The target is an alpha-D-phosphohexomutase C-terminal domain-containing protein from Rhabditida.

Target sequence: MANYLASQNLNMKKQLFNIYNKYGFHLIRNSYWTVPENNVTKKLFNNLRENGKYPVNIDGNNCEEKYVVKHVRDLNTGFDSSQPNNKAILPLSTTSDMITFTLASGSLVTLRASGTEPKIKYYIELQTEPGKTENDLEQVENELNQLENNVVQTLLQPEKYGLISR

Starting minibinder sequence: NDREELQQLARKLLSAMQKGAKKEDIEKLFDELKYFAIQHDLDSEDSEIFLKLLEYAENYGPRMASFFYRFFFDN

Here is the predicted structure of the unmutated complex.
């Protein structure tokens, strides 16, 4: 059983790299920061919304094109700039905050409040251009690390809100 | 419960894929499944339904493939 499952895992990993070569890499990073006080989460998300003026980029020190925000989907309010009427077609999350940013690079960043824990969670999806191979994985991982740093510094702002790292 | 709802969303997506639904309808159902899983911290599933979804995922690009591969093989 273990050898069969390991073989299936290896075969699926090879299929993924073939897909990545054809369409570009799609790597996922899922993590969180701890919130020190109950009201901080709501302040953070309300500031991101600031009367519908969501962030236009997530580039801490530079305005690189790949970090420009092209679309915002806020499942708490129902706003979705990727839809014709600016109305989300996905089920809303009215009891907790959940905002997804689509970047010009095709990357996706989802921030959400935990419903039961004092955490702000993020789900980062790095999308790269096609033509990369397994030999490029280290460089793609470095791009993912940079994107994560930008998300933390620009959107979470741990020093401003007193967030505690994982 | 959330695991049961995840399975219902997975069955709906699989059925749509098997019936040859439009790519845009498939992508909407996938996003519904994905963001439900993200919202509820559902990060693994070893059901036959998810294995079948992984097999179809290569037809829809790296976003679906990466998501289902992580669900089935990657922690």
């Amino acid at each position: 059983m273990a050898n069969y499952l390991a073989s299936q895992n290896l075969n699926m990993k090879k299929q993924l790299f073939n897909i990545y070569n054809k369409y570009g890499f799609h790597l996922i990073r899922n993590s969180y920061w701890t919130v020190p006080e109950n009201n901080v989460t709501k302040k953070l998300f309300n500031n991101l919304r600031e009367n519908g003026k969501y962030p236009v980029n997530i580039d801490g020190n530079n305005c690189e094109e790949k970090y420009v925000v092209k679309h915002v989907r806020d499942l708490n309010t129902g706003f979705d700039s990727s839809q014709p009427n600016n109305k989300a077609i996905l089920p809303l999350s009215t009891t907790s905050d959940m905002i997804t940013f689509t970047l010009a690079s095709g990357s996706l960043v989802t921030l959400r409040a935990s419903g039961t824990e004092p955490k702000i969670k993020y789900y980062i999806e790095l999308q790269t251009e096609p033509g990369k191979t397994e030999n490029d994985l280290e460089q793609v991982e470095n791009e993912l690390n940079q994107l994560e740093n930008n998300v933390v510094q620009t959107l979470l702002q741990p020093e401003k809100y007193g967030l505690i790292s994982r | 419960n959330d695991r049961e709802e995840l399975q219902q969303l997975a069955r709906k997506l699989l059925s749509a894929m098997q019936k040859g639904a439009k790519k845009e309808d498939i992508e909407k159902l996938f996003d519904e499944l994905k963001y439900f899983a993200i919202q509820h911290d559902l990060d693994s599933e070893d059901s036959e339904i998810f294995l079948k979804l992984l097999e179809y995922a290569e037809n829809y690009g790296p976003r679906m493939a990466s998501f289902f591969y992580r669900f089935f093989f990657d922690n």

All structures and mutation effects here come from comparing computed models of the complex, and none is measured.

## Design 1: K34S, Q39A

Both mutations lie in binder helix 2. K34 forms a salt bridge with target E125, while Q39 hydrogen-bonds to target S93 and rests against M98. Relative to the starting sequence, the pair makes a poorer predicted binder.

S34 finds no lasting partner. A39 keeps the M98 contact and a backbone hydrogen bond to target R112, but cannot bond to S93. Binder Y35 also loses its hydrogen bond to target R73. The missing polar links probably account for the decline, and the parent sequence stays.

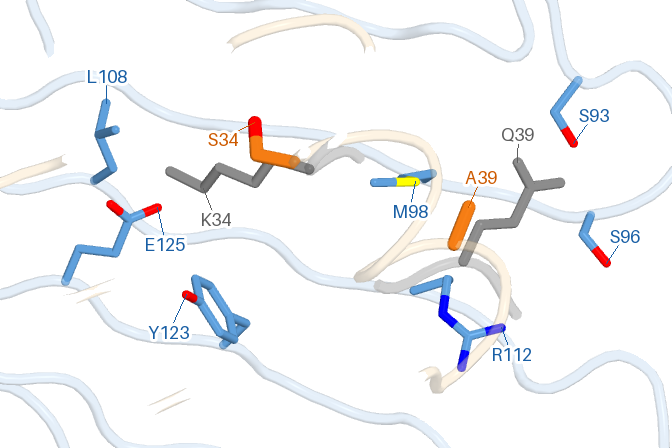
K34S and Q39A near target S93, M98 and E125, with old side chains in gray, new ones in orange and target residues in blue. Only one of the repeated predictions is pictured each time, with dashes for its possible hydrogen bonds; only those that persist from model to model count as bonds in the text.

## Design 2: D41Y, F73L

D41, in the loop after binder helix 2, forms salt bridges with target R112 and K121. F73, in helix 4, lies against target Q8, N9 and M12. Grafting both mutations onto the parent sequence greatly loosens its predicted grip.

Y41 leans on K121 but has no charge to pair with it, and L73 only grazes the target helix. Lost charge pairing and thinner packing could each contribute. Neither mutation is kept.

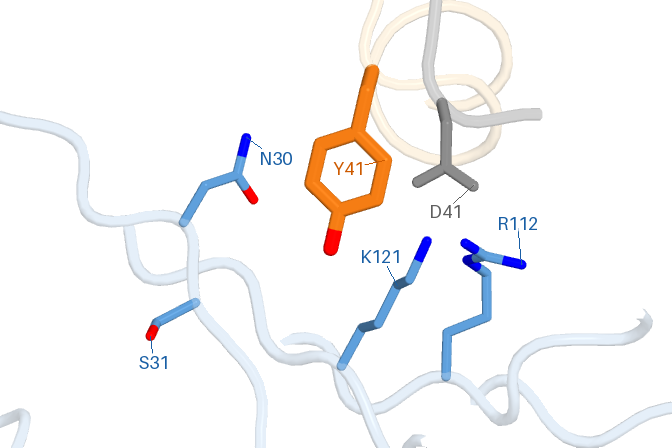
D41Y beside target R112 and K121.

## Design 3: Q39W, F67I

Binder Q39 touches target S93, M98 and R112, while F67 in helix 4 only brushes target I28 and Y123. As far as predicted binding goes, the combination is highly detrimental.

The model cannot place this binder reliably, so there are no new contacts to interpret. Tryptophan may be hard to fit at 39, or isoleucine may disturb helix 4. The parent sequence is unchanged.

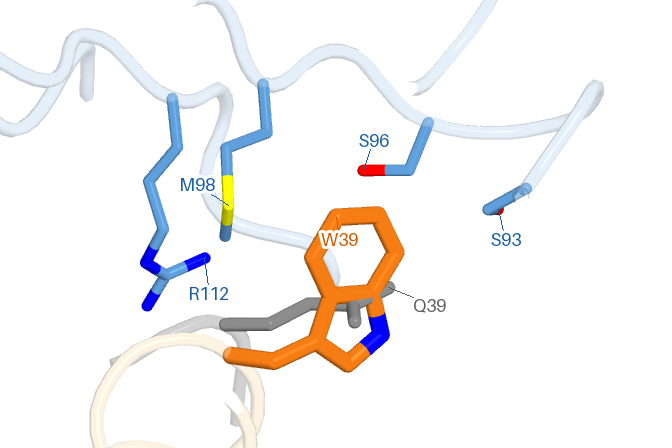
Q39W with target S93, S96, M98 and R112.

## Design 4: E58Q, F67I

E58, in binder helix 3, rests on target I19, and F67 sits at the fringe of target I28 and Y123. For this variant, the computed affinity declines sharply.

The binder shifts position. Q58 now skims target M1, I67 meets H26, and binder P62 and S66 both lose target Y20. F67I appears in both this design and the last, which suggests that phenylalanine helps support the binder's shape, though it is never changed alone. Both mutations are dropped.

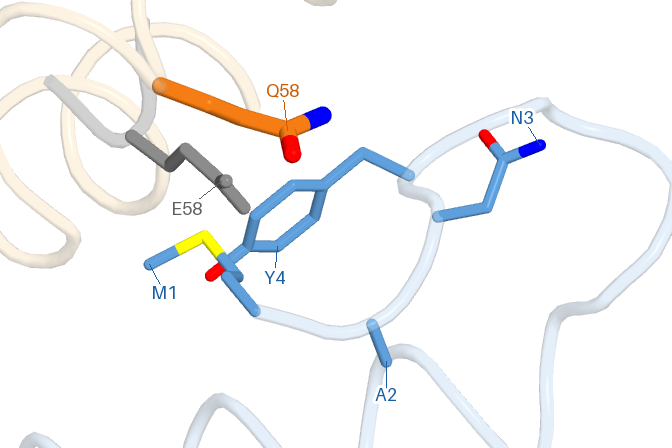
E58Q near target M1 to Y4, with the old binder laid onto the new pose.

## Design 5: D31E, I38P

In binder helix 2, D31 touches target L90. I38 packs against target M98 and Y123, and its backbone hydrogen-bonds to R112. The two mutations are expected to weaken binding severely.

No dependable binding mode emerges. Proline lacks the amide hydrogen needed for helical hydrogen bonding, so distortion of helix 2 is a plausible cause, although D31E may contribute. The starting sequence remains the parent.

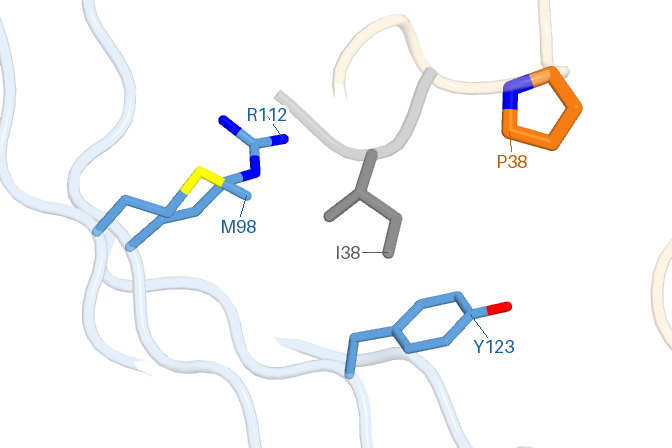
I38P near target M98, R112 and Y123, with the variant laid onto the earlier design's pose.

## Design 6: Y35V, I38Y

Binder Y35 hydrogen-bonds to target R73 and covers L90 and M98. One turn along, I38 lies on target M98 and Y123. This variant is a better predicted binder than the parent sequence.

V35 keeps the nonpolar contacts with L90 and M98. Y38 retains the isoleucine's packing and adds a hydrogen bond to target E125 and a backbone one to Y123. Target R73 now forms a salt bridge with binder D31, while binder Q39 lets go of target S93. Moving the large ring from 35 to 38 seems to fit this surface better. Both mutations enter the parent sequence.

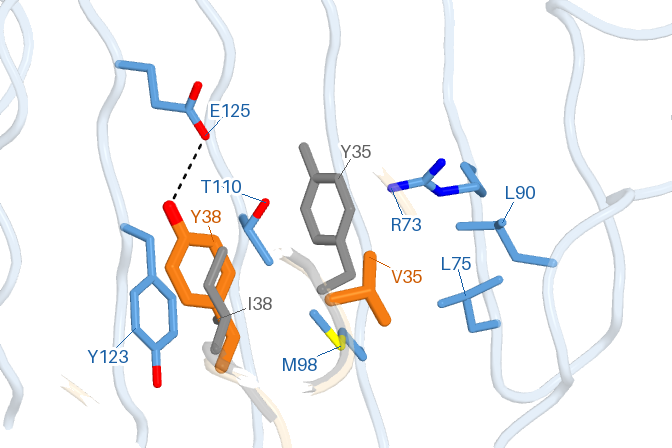
Y35V and I38Y among target R73, L90, M98, Y123 and E125.

## Design 7: Y38D, D41M, P62E, R70Q

Binder Y38 sits on target M98 and Y123, and D41 pairs with R112 and K121. In helix 4, P62 nestles against target I19, Y20, Y23 and H26, while R70 packs on I28 and bonds to its backbone. Relative to the parent sequence, these mutations make a far poorer predicted binder.

The complex has no trustworthy arrangement. Putting acids on two largely nonpolar patches while removing the loop's charge is probably too disruptive, but the effects cannot be separated. Nothing carries forward.

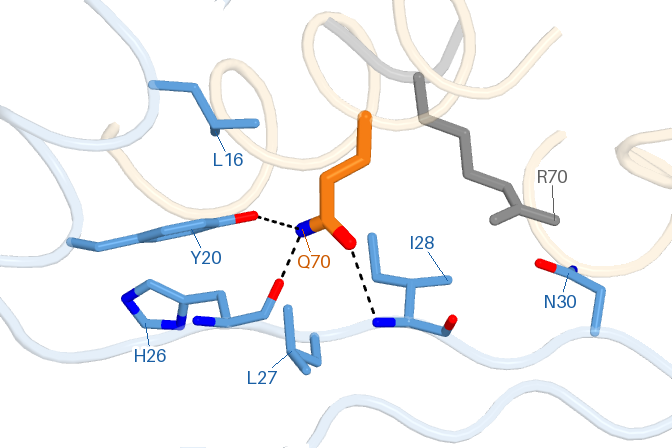
R70Q near target H26, I28 and N30.

## Design 8: Y38F, E58D, Y69L, F73S

Binder Y38 hydrogen-bonds to target E125, and E58 touches I19. Y69 bonds to target N9 and lies across M12, K13 and L16, next to F73 on Q8, N9 and M12. Grafting in all four mutations substantially loosens the modelled grip.

F38 preserves the ring packing but loses the E125 bond, and D58 still reaches I19. L69 keeps only M12 and L16, while S73 disengages. Stripping both rings from the target helix is a likely cost, and the parent sequence stands.

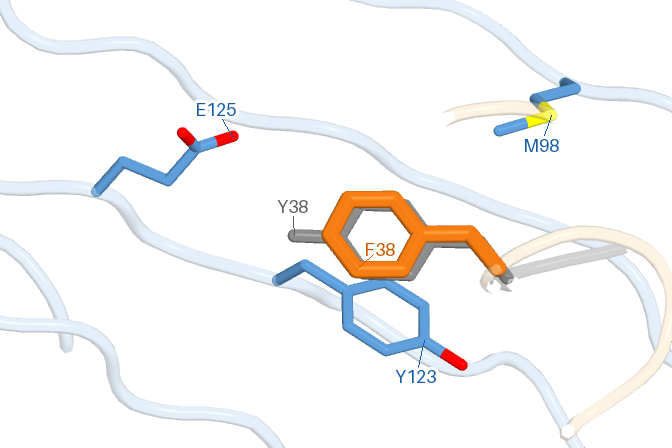
Y38F beside target M98, Y123 and E125.

## Design 9: E55I, R63Y, A65Q, S66D

Binder E55 touches target M12, R63 rests on H26, and A65 lies just within reach of L16 and I19. S66 hydrogen-bonds to target Y20 and the backbone of H26. For predicted binding, this set is strongly detrimental.

Y63 gains target L108 and E125, and Q65 meets I19, but I55 loses contact. D66 keeps the Y20 bond and gives up the one to H26, plausibly because a carboxylate cannot donate a hydrogen bond as serine does. Binder P62 also loses target Y20. The added contacts apparently do not compensate, and the set is discarded.

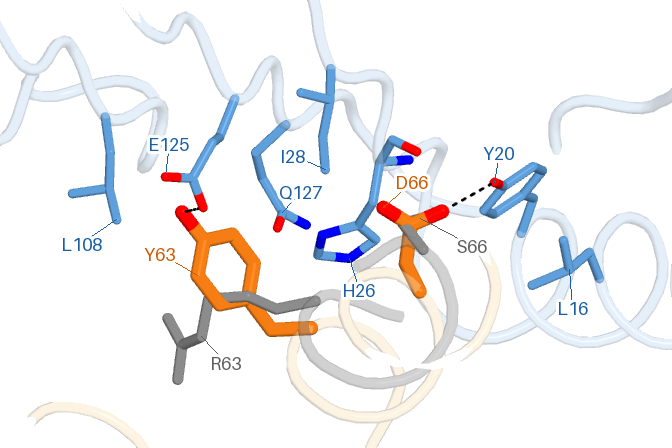
S66D and R63Y near target Y20, H26, L108 and E125.

## Design 10: Q39R, S44A, L53A, R70H

Binder Q39 packs against target M98, and R70 contacts both the side chain and backbone of target I28. S44 and L53 have no regular target partners. For this variant, the predicted affinity improves.

R39 reaches a target loop and hydrogen-bonds to the backbone of P91. H70 stays on I28 without the backbone bond, and neither alanine engages the target. The longer reach of arginine may help, as could alanine's preference for helices, but no mutation is isolated. All four join the parent sequence.

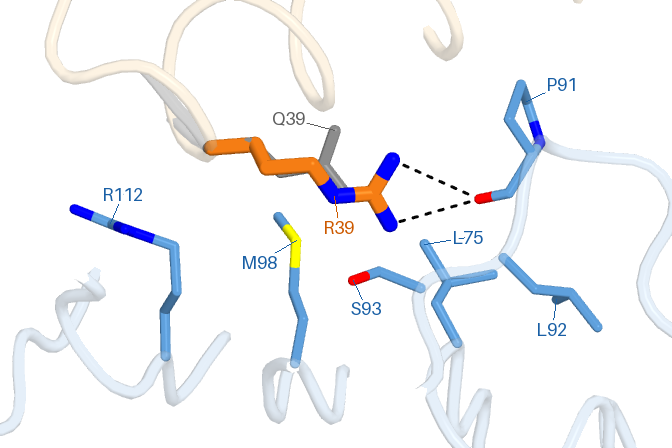
Q39R with target P91, S93, M98 and R112.

## Design 11: L6F, V35D, Y38L, H70F

L6, in binder helix 1, is away from the interface. V35 touches target L75 and M98, Y38 covers M98 and Y123, and H70 meets I28. Together the mutations are expected to weaken binding greatly.

D35 forms a salt bridge with target R73, but binder D31 loses its own. L38 still packs, without the backbone bond to Y123. F70 spreads onto target N30 and Y123, and F6 remains uninvolved. A charge beside nonpolar L75 and M98 may be costly, as may the missing ring at 38. None is retained.

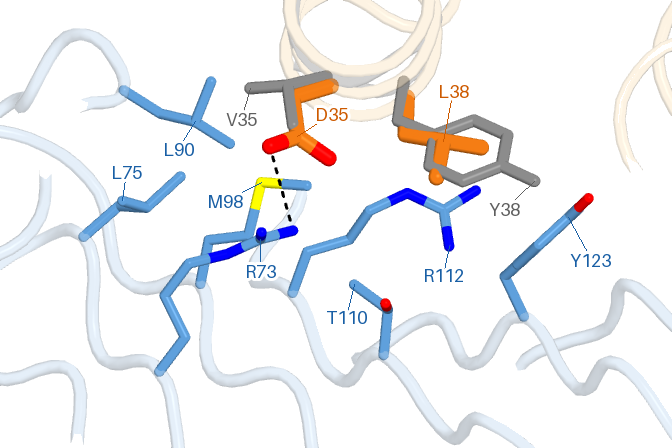
Y38L and V35D among target R73, L75, M98 and Y123.

## Design 12: D41T, F73L

Binder D41 pairs with target R112 and K121, though it also lies near the like charge of E117. F73 covers target Q8, N9 and M12. The variant is a much worse predicted binder than the parent sequence.

T41 offers just a hydrogen bond to R112, and L73 hardly reaches M12. Any relief of repulsion from E117 seems outweighed. As in design 2, the aspartate and the ring go together, so their shares remain unknown. The parent sequence keeps both.

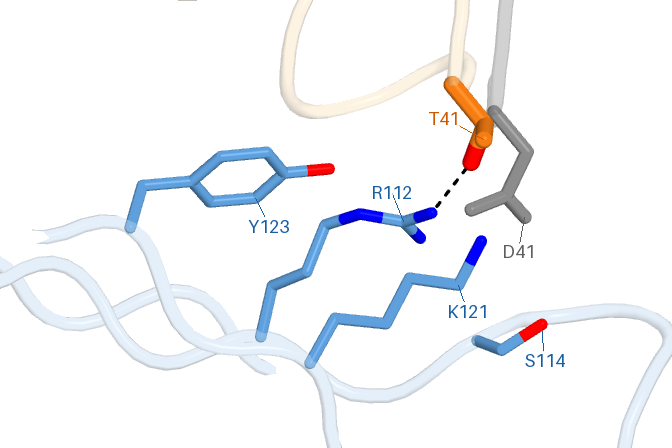
D41T beside target R112 and K121.

## Design 13: R39Y, Y69L

Binder R39 bonds to the backbone of target P91. Y69 hydrogen-bonds to target N9 and stretches over M12, K13 and L16. Relative to the parent sequence, the pair gives a far poorer binder in the model.

Y39 exchanges the P91 bond for packing on target S96 and M98, while L69 holds only L16. The shrunken footprint at 69 echoes design 8 and suggests that leucine is too short to span this helix face. Neither mutation goes forward.

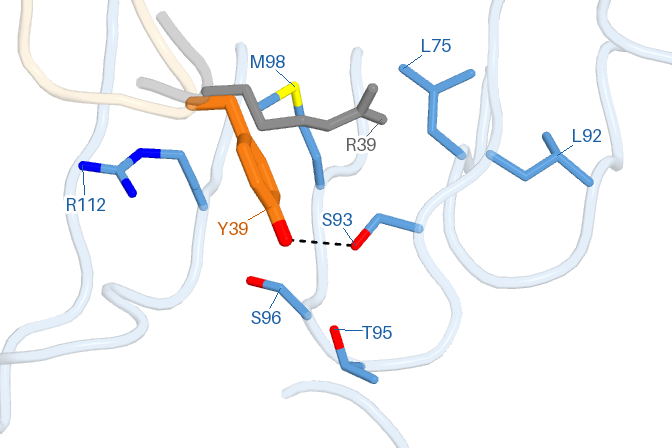
R39Y near target S93, S96, M98 and R112.

## Design 14: E48W, P62Q, A65Y, S66M

Binder E48 has no stable target contact, and A65 only skirts target L16 and I19. P62 fits against target I19, Y20 and Y23, while S66 bonds to Y20 and the H26 backbone. Grafting these mutations onto the parent sequence markedly loosens its computed grip.

W48 stays off the target. Q62 leaves I19 and Y20 and bonds to target Q127. Y65 and M66 both pack on L16, but methionine cannot replace serine's hydrogen bonds. This close approach of helix 4 appears to suit small residues, and the parent sequence is retained.

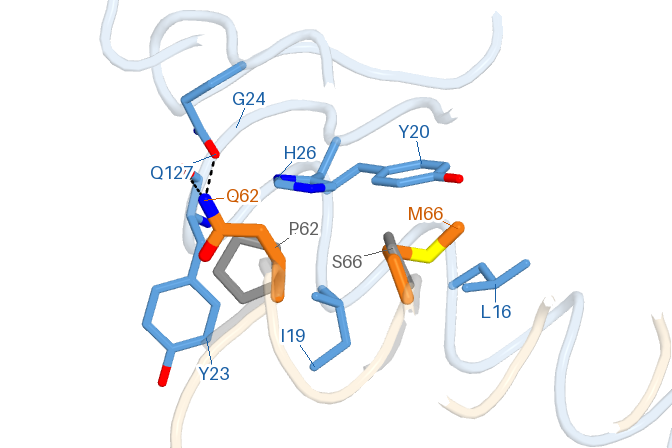
P62Q and S66M near target I19, Y20, Y23, H26 and Q127.

## Design 15: R39K, L54F

Binder R39 reaches the backbone of target P91, and L54 in helix 3 rests on target M12. As far as predicted binding goes, the pair is about neutral.

K39 loses the P91 bond and lies against target S93. F54 keeps M12 and adds Q15, while binder E55 loses M12. Either both substitutions are tolerated or their effects cancel. The parent sequence does not change.

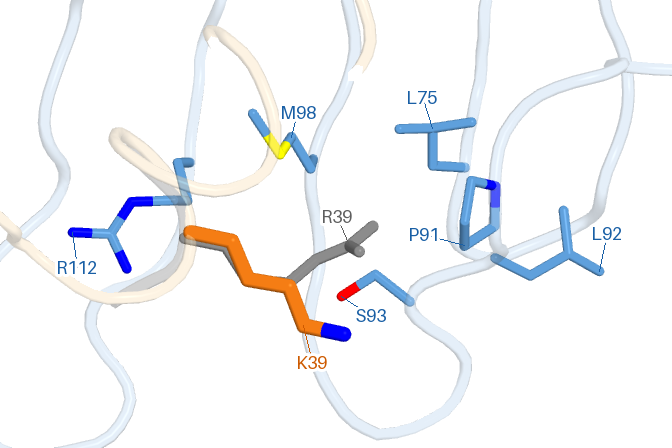
R39K with target P91, S93 and R112.

## Design 16: E32T, F73E

Binder E32 leans on target L90, and F73 lies over target Q8, N9 and M12. For this variant, the modelled affinity declines.

T32 scarcely reaches L90, and E73 makes no persistent contact. Neighboring binder F72 picks up target M12, perhaps softening the loss. A charged side chain seems a poor substitute for the ring on this patch, although position 32 loses packing too. Both mutations are set aside.

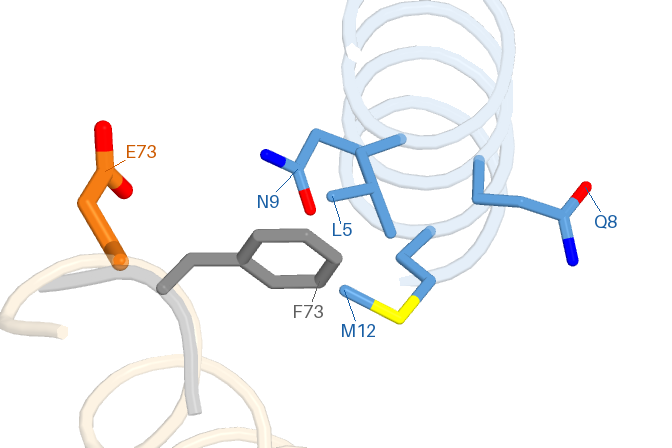
F73E near target L5, Q8, N9 and M12.

## Design 17: H70V, F73H

In binder helix 4, H70 touches target I28, and F73 packs along target Q8, N9 and M12. These mutations are expected to weaken binding.

V70 maintains the I28 contact. H73 keeps M12 and hydrogen-bonds to N9 but no longer covers Q8, and binder P62 loses target I19. A smaller, more polar ring may pack less well at 73, and valine's low helix propensity could also matter. The parent sequence stays.

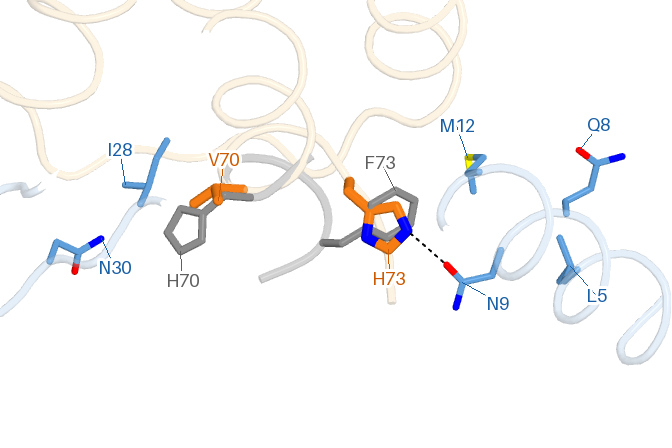
F73H and H70V near target N9, M12 and I28.

## Design 18: K28I, E58M

K28, in binder helix 2, rests on target I89, and E58 in helix 3 touches target I19. This variant is predicted to be a better binder than the parent sequence.

I28 of the binder keeps the I89 contact, while M58 extends across target M12, Q15, L16 and I19. Both mutations replace a charge with a nonpolar side chain beside nonpolar target residues. The broader contact of methionine is a likely contributor, though it is not tested alone. Both are carried forward.

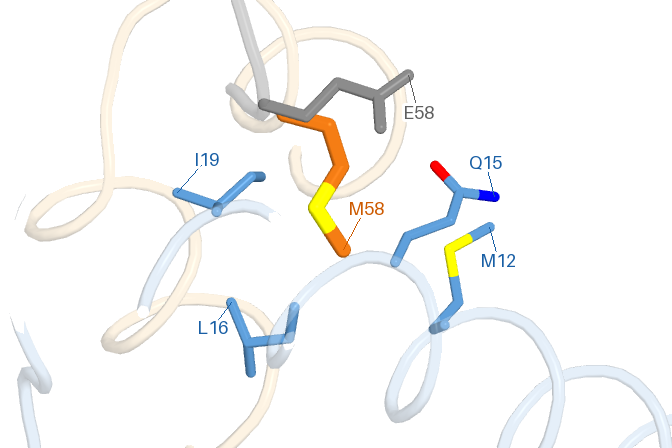
E58M beside target M12, Q15, L16 and I19.

## What the predictions favor

Design 18 is the best overall, with a confidently modelled interface and much stronger predicted binding than the starting sequence. It carries K28I, Y35V, I38Y, Q39R, S44A, L53A, E58M and R70H.

Final sequence: NDREELQQLARKLLSAMQKGAKKEDIEILFDELKVFAYRHDLDAEDSEIFLKALEYAMNYGPRMASFFYHFFFDN

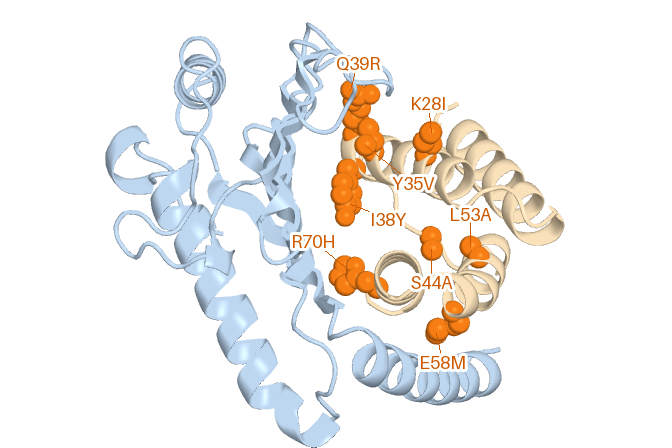
The final complex, with the target in pale blue, the binder in pale orange and side chains that differ from the start as orange spheres.

Along binder helix 2, the predictions favor nonpolar residues at 28 and 35, facing target I89, L75, L90 and M98, and tyrosine at 38 over target M98 and Y123. Complementary charges border this patch: binder D31 pairs with target R73, K34 and R63 with E125, and D41 with R112 and K121. A long, basic side chain suits 39, where arginine reaches the target P91 backbone and lysine appears tolerated.

Against the target helix running from Q8 to Y23, the models favor broad packing from binder L54 or F54, M58, Y69 and F73. Close to target Y20 and H26, they favor compact proline at 62 and hydrogen-bonding serine at 66, with H70 resting on target I28 nearby.

The changes to avoid, inferred from mutations made in combination, are removing the charge at 34 or 41, placing acids at 35, 38, 62 or 66, putting proline at 38, crowding 62 to 66 with larger residues, and replacing the aromatic residues at 67, 69 or 73 with smaller ones.